Student: What surface does the binder cover on this target, a BLUF domain-containing protein from Gammaproteobacteria?

The target sequence is MPLCAIAYVSDVAGPLSAAHLDALVEDAIRFNSLAGVTGVLLYDGSRFLQYFEGPDDGVSAVHERVLQARSHRAIQKLGHARVPQRYFPYWSMRWLGVEPTQIAGLSAGDWEAFADRILGGPPVDSAMERLMRFVAPHLPERAGVQQTRSSAE

The starting 63-residue minibinder is MSEEEEKLKKALKRYYLILRQYEKRGNGEFDEEFKPFRKEYRKALKRLRKYYRDNPDKFDYAI

The predicted pose of the binder on its target:
């Protein structure tokens, strides 16, 4: 089954505590796991930027809930493309706190090059590449893969 | 209704595990091995989406 991904940015409906945000993400984890969707949510205190990926029908189902959610408004889709693999297979959803300039930079980025990169286009500093670099320090450890390769030189 | 919801959730959890297993094997082989389950996955997910549309208060937390 082909995989696809959606990215969007939105305005948070009101101030969120970390506990409230954890509750929203726990609900997203429950639904996304049923839909076969993985992704990340960035929060800067005022805005969300979310990236999620999975089978077409699963991504459509998650996107429908996002569009109807009361937690945010002014939803702007940044990108919607097929992907050759999952980029964040580790989480049905994970939130990360970020600075407003990081969401602004990602929102202004080139999400169309996201599809070109996947289809073998020229390398670019795409919004997806910026997102992956930002998330990289938060990836879970994997036995024997990343740790052993970086230990020598 | 509750019984039907739990049946759908159980089926989708099973298909999610199958999906993730076959994704690791590569795209061509993945598509053929997943094909028998794709119809049932799409059917179960379509019913779950309808359930949420008909019962919005049961799943109020979303992003």

Tutor: It covers mainly two helices and nearby loops, where hydrophobic patches lie among charged side chains. Every structure and binding outcome here is computed, not measured.

Student: What happens with the binder substitutions L48R and Y61T?

Tutor: This mutant is predicted to bind far worse. L48, in helix 2, originally rests against target F31 and L34, and Y61, in the tail, against target D27. A charge may suit that hydrophobic pair poorly, but no reliable pose emerges to show it.

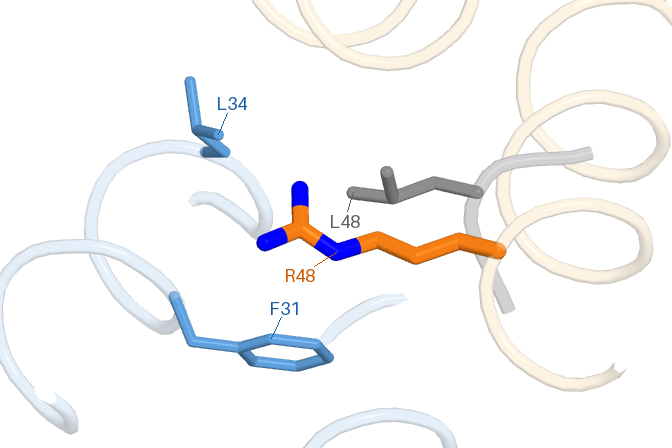
L48R near target F31 and L34, with the old side chain gray, the new orange and target residues blue. Here and below, any dashes link polar atoms that lie close in one sampled model; the text counts only contacts that most of the models share.

Student: What about R20V, R38M and R53K?

Tutor: They are predicted to be deleterious. The three arginines contact target R86, M1 and E64 respectively, the last through a salt bridge. The mutant's placement is uncertain, leaving the cause open.

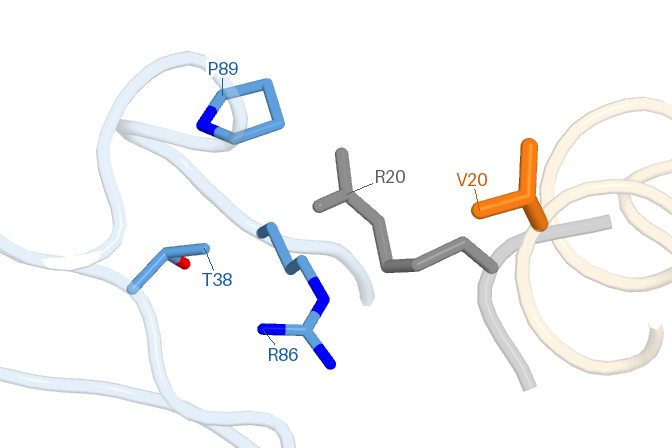
R20V overlaid on the earlier pose, near target T38, R86 and P89.

Student: And Y41F, L48V and A62H?

Tutor: They are predicted to destabilize the complex. Phenylalanine cannot make Y41's hydrogen bonds to the backbone of target A35 and G58, valine shortens a hydrophobic contact, and histidine may crowd target R65 and A69. Without a dependable pose, these remain possibilities.

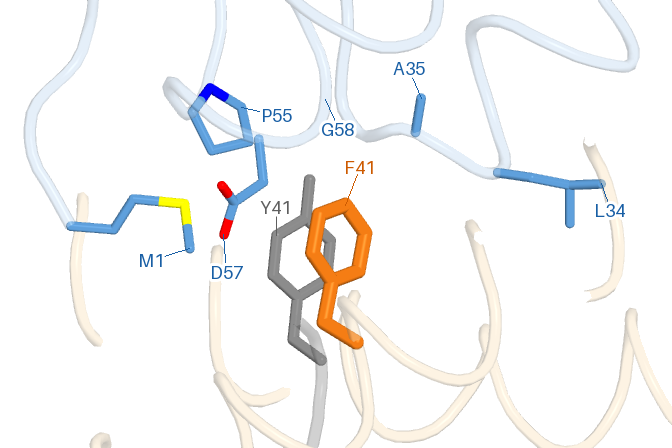
Y41F near target A35, P55 and G58.

Student: How do L19Y, Y41Q and D60R fare?

Tutor: The mutant is predicted to bind better and becomes the working design. Y19, in helix 1, keeps leucine's contact with target P55 and adds M1. Position 41 loses its hydrogen bonds, and position 60 its salt bridge to target R70, but binder R38 and R42 now both pair with target D56 and D57. These gains plausibly outweigh the losses.

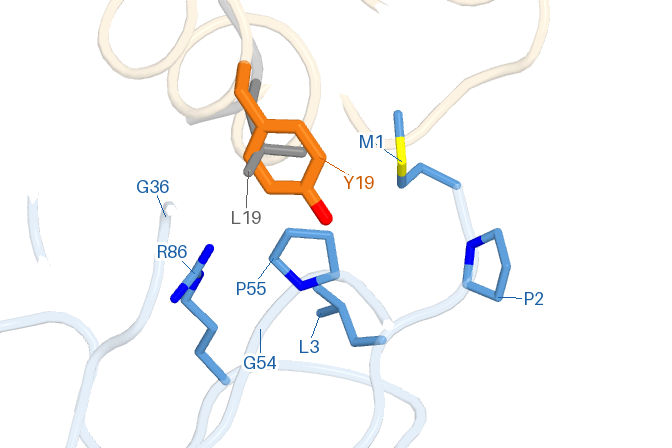
L19Y near target M1, P2 and P55.

Student: From there, what do Y19L and R49Y do?

Tutor: They are predicted to be strongly deleterious. L19 still touches target M1 and P55. Y49 lies against target E64 and R65, giving up arginine's hydrogen bond to S60 and salt bridge to E64. Binder R53 also loses its bridge, so lost polar pairing is a likely cause.

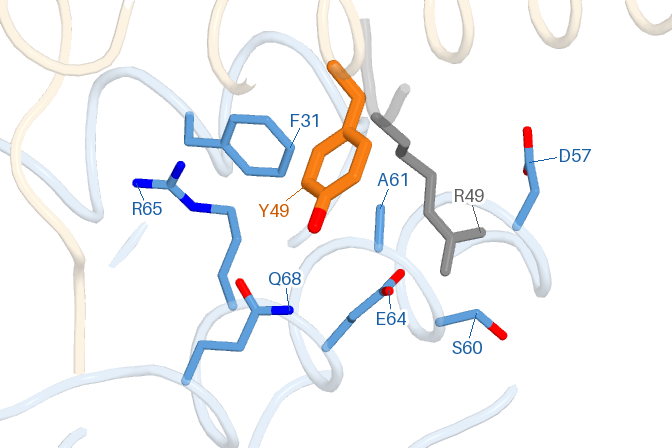
R49Y near target S60, E64 and R65.

Student: What of Y16F with R42L?

Tutor: Predicted binding is much worse. Y16 sits against target S33 and G36, and R42 bridges target D56 and D57. Leucine cannot pair with those acids, though the new geometry is unresolved.

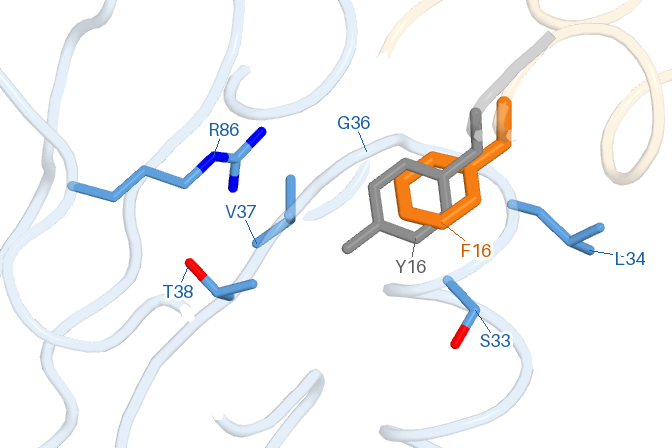
Y16F near target S33, L34 and G36.

Student: And L12F, R38M and R49A?

Tutor: These are predicted to destabilize the complex greatly, and no trustworthy pose results. They enlarge a side chain touching target L34 and remove arginines paired with target D56, D57 and E64. Either change could contribute.

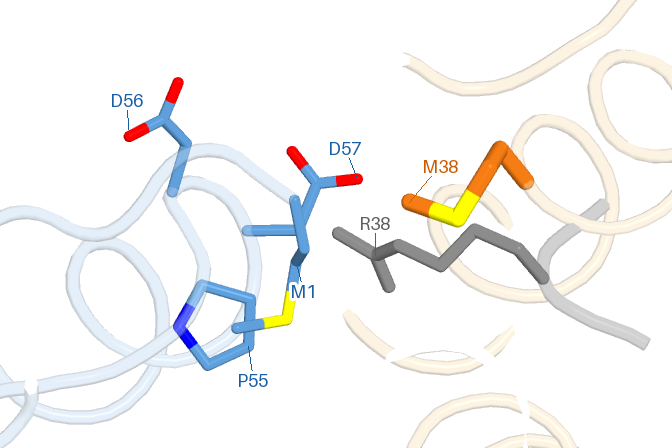
R38M near target M1, D56 and D57.

Student: What if R38M comes with A62Q?

Tutor: That mutant is also predicted to bind far worse. Position 38 loses its charge, while glutamine adds bulk where the binder's backbone hydrogen-bonds to target D27 and S71. Its placement is unclear, and the effects cannot be separated.

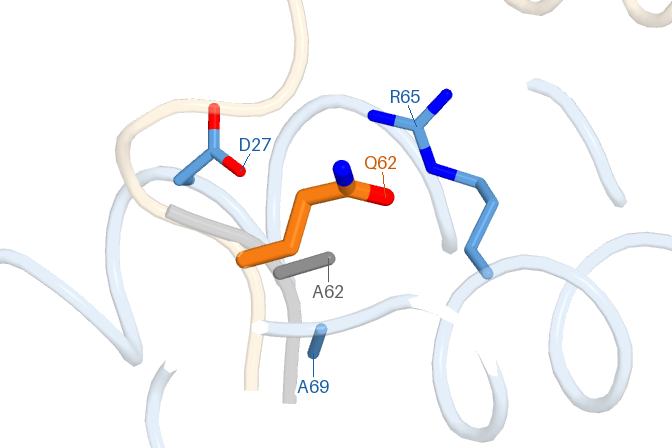
A62Q near target D27, R65 and A69.

Student: How about R42Y and Y61R?

Tutor: The pair is predicted to be deleterious. Y42 touches target D57 but forfeits both salt bridges, and binder R38 loses its bridge to target D56. R61 only grazes target L24 and D27, where tyrosine packed.

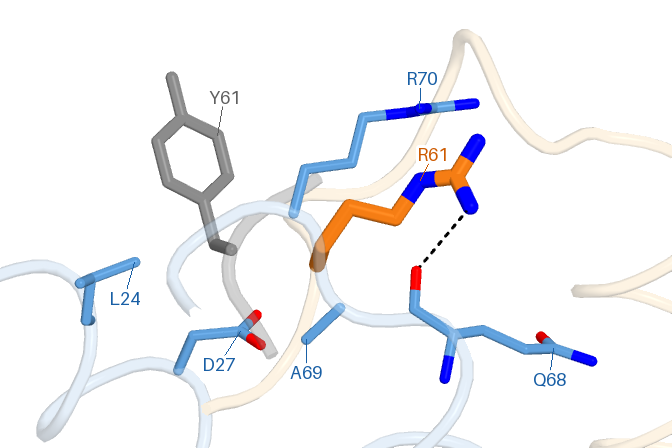
Y61R near target L24 and D27.

Student: What do Y16N and F59Y give?

Tutor: This mutant is predicted to bind far better and becomes the working design. Where Y16 lay against target S33 and G36, the smaller N16 hydrogen-bonds to the backbone of S33 and L34 while still touching G36. Binder L48 regains target F31 and L34, and Y19 trades target M1 for a hydrogen bond to P2's backbone. Y59 makes less contact with target R65 than phenylalanine did, so N16 seems the likelier contributor, though it is not isolated.

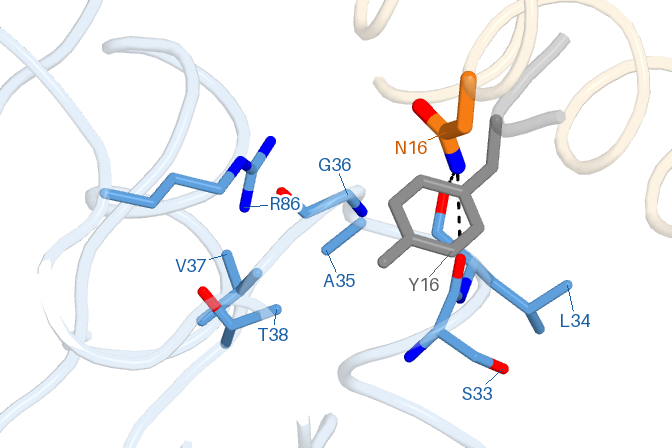
Y16N near target S33, L34 and G36.

Student: And L48Y with D57E, at the binder's own position 57?

Tutor: They are predicted to be highly deleterious. Position 57, in helix 3, has no lasting contact either way. Y48 still meets target F31 and L34, but the binder shifts, taking K9 and K13 off target L34 and breaking N16's bond to target S33. The ring may be too bulky here.

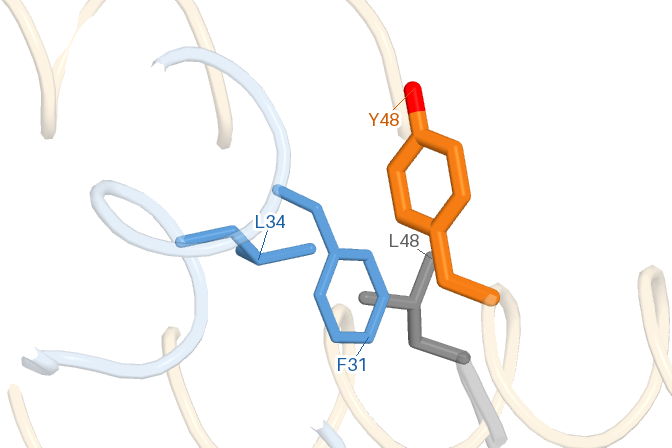
L48Y near target F31 and L34.

Student: What about R42K, L48Y and Y61S?

Tutor: Together they are predicted to destabilize the complex severely. K42 loses arginine's salt bridges, Y48 exchanges target L34 for a hydrogen bond to R65, and S61 leaves target L24 and D27 for R65 and A69. The binder moves, shedding the same helix 1 contacts.

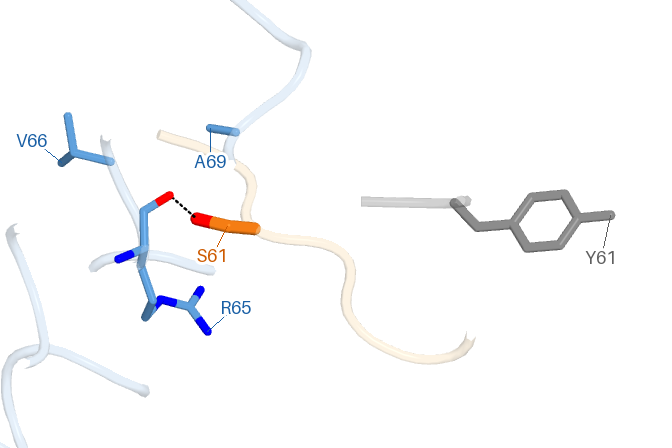
Y61S near target R65, V66 and A69, with the old binder overlaid on the new pose.

Student: And R42K, D57E and A62G?

Tutor: They are predicted to be neutral, and the working design stays. K42 only brushes target D57, binder E57 makes no steady contact, and G62 loses alanine's packing but keeps the backbone bond to target S71. This tolerance suggests that R42K and D57E were not the main problems in the two L48Y mutants.

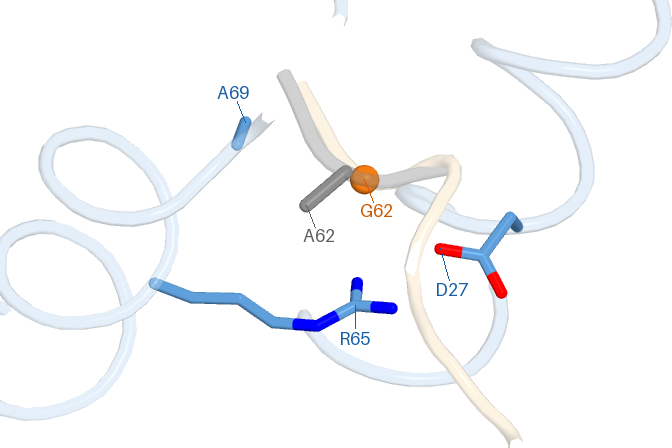
A62G near target D27, R65 and A69.

Student: How do R20Y, E23L and L48V do?

Tutor: The mutant is predicted to bind much worse. Positions 20 and 23 both leave target R86, costing E23's salt bridge, and L23 meets target Y90 instead. V48 keeps its partners in a shifted pose, so the damage may come from helix 1.

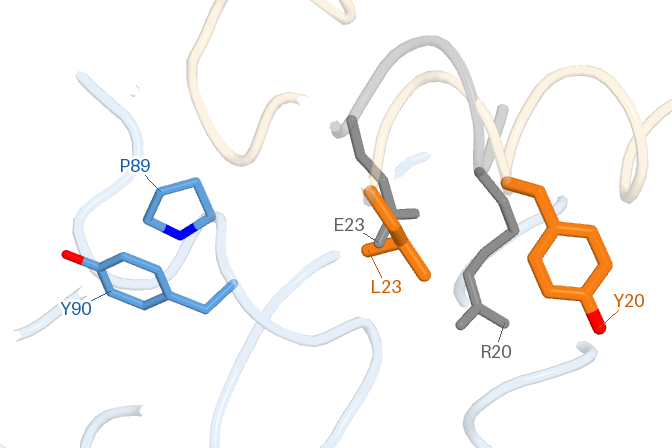
E23L and R20Y near target P89 and Y90, with the old binder overlaid on the new pose.

Student: What about K9F, R20E and I63E?

Tutor: They are predicted to be strongly deleterious. F9 still touches target L34, and E20 leaves target R86. The terminal I63 nestles among target L24, V25, A28, L41 and F48, whereas E63 abandons that pocket, probably because burying a charge is costly. The neighboring backbone bond to target S71 goes too.

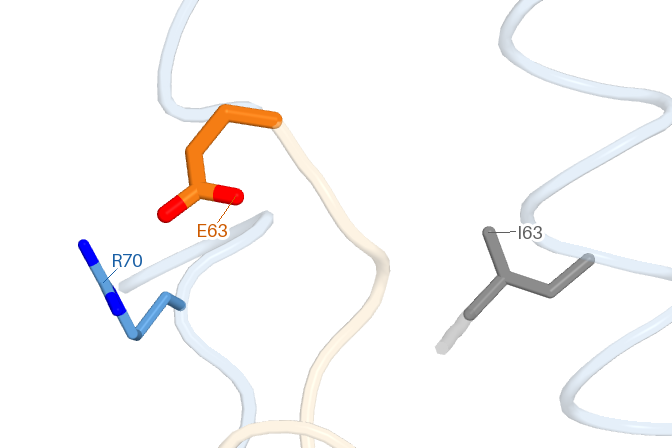
I63E near target R70, with the old binder overlaid on the new pose.

Student: And R20Y, A62I and I63T?

Tutor: Binding is predicted to be far worse, with no credible pose. Threonine may be too small and polar for that pocket, isoleucine may crowd target R65 and A69, and Y20 replaces a contact with target R86.

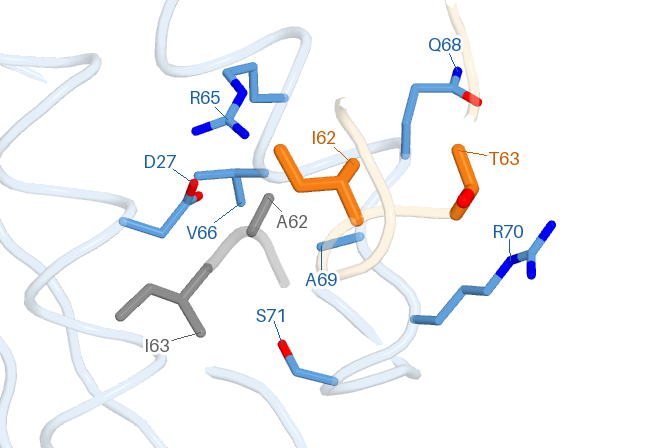
I63T and A62I overlaid on the earlier pose, near target R65, A69 and S71.

Student: What follows from L12H, R38Y and L48K?

Tutor: They are predicted to destabilize the complex greatly. Two leucines touching target L34 become polar, and the charge facing target D56 and D57 disappears. Any of these could matter, as the new arrangement is uncertain.

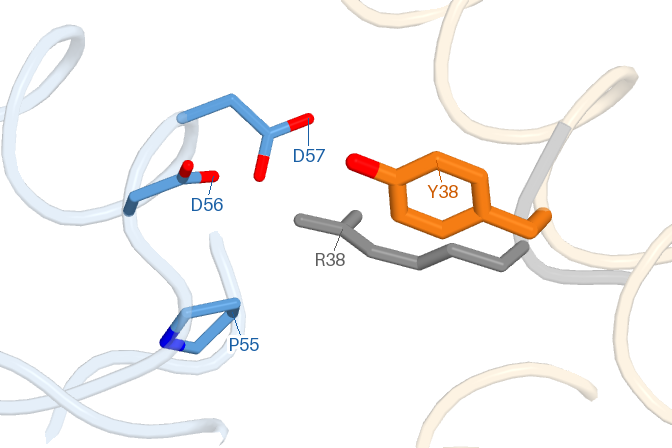
R38Y overlaid on the earlier pose, near target P55, D56 and D57.

Student: And R38N with L45N?

Tutor: This mutant is predicted to bind far worse and cannot be placed reliably. Asparagine presumably replaces neither R38's salt bridges nor L45's packing against target A35 and D57.

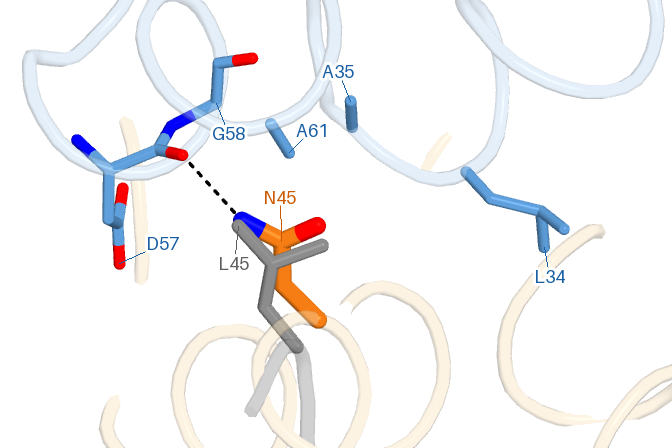
L45N near target A35, D57 and A61.

Student: What do K9E and E29D do?

Tutor: They are predicted to be beneficial, and both enter the working design. Position 9 trades contact with target L34 for a salt bridge to R30, while loop position 29 has no steady contact before or after. The binder shifts, losing N16's backbone bonds but bringing L12 onto target R30 and Y15 onto target S33 and L34. The new charge pair plausibly drives this, though K9E is not tested alone.

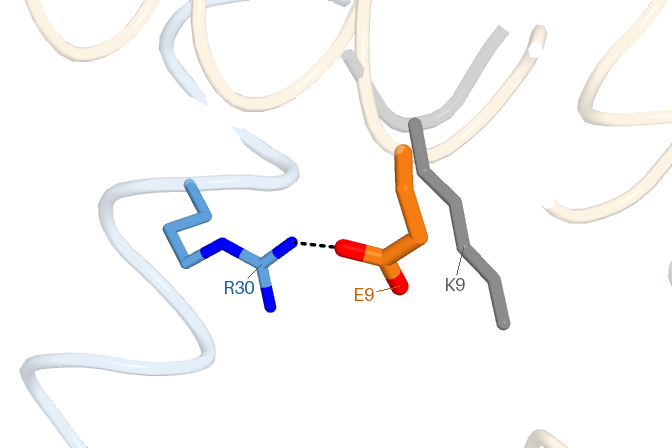
K9E near target R30, with the old binder overlaid on the new pose.

Student: Which design is best overall?

Tutor: That one, carrying K9E, Y16N, L19Y, E29D, Y41Q, F59Y and D60R. It is predicted to bind far better than the start, with a confidently modelled interface.

Its sequence is MSEEEEKLEKALKRYNLIYRQYEKRGNGDFDEEFKPFRKEQRKALKRLRKYYRDNPDKYRYAI

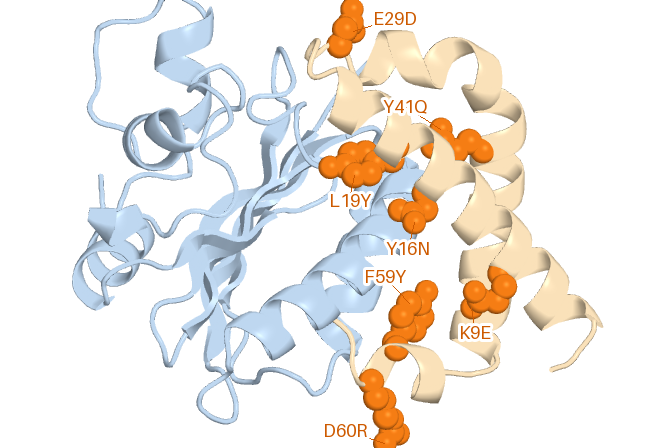
The final complex, with the target pale blue, the binder pale orange and side chains that differ from the start as orange spheres.

Student: So what does this target want from a binder?

Tutor: The predictions favor hydrophobic anchors: leucines at binder positions 12, 45 and 48 around target F31, L34 and A35, and isoleucine at 63 in the pocket by target L24 and F48. Position 62 appears best kept small, with its backbone bonded to target S71.

Around these, they favor complementary charges: binder E9 with target R30, R20 with target E26, D31 with target R86, R42 with target D57, and R49 and R53 with target E64. Lysine appears tolerable at 42, while every mutant replacing R38 fares worse. In the final pose, binder N16 touches target R30, Y19 lies against target I29 and W91, and Q41 hydrogen-bonds to the backbone of target S33 and L34.

They disfavor polar or charged replacements for the anchors, tyrosine at 48, and removing positive charges opposite the target's acids. Since the substitutions come in groups, each preference is an inference.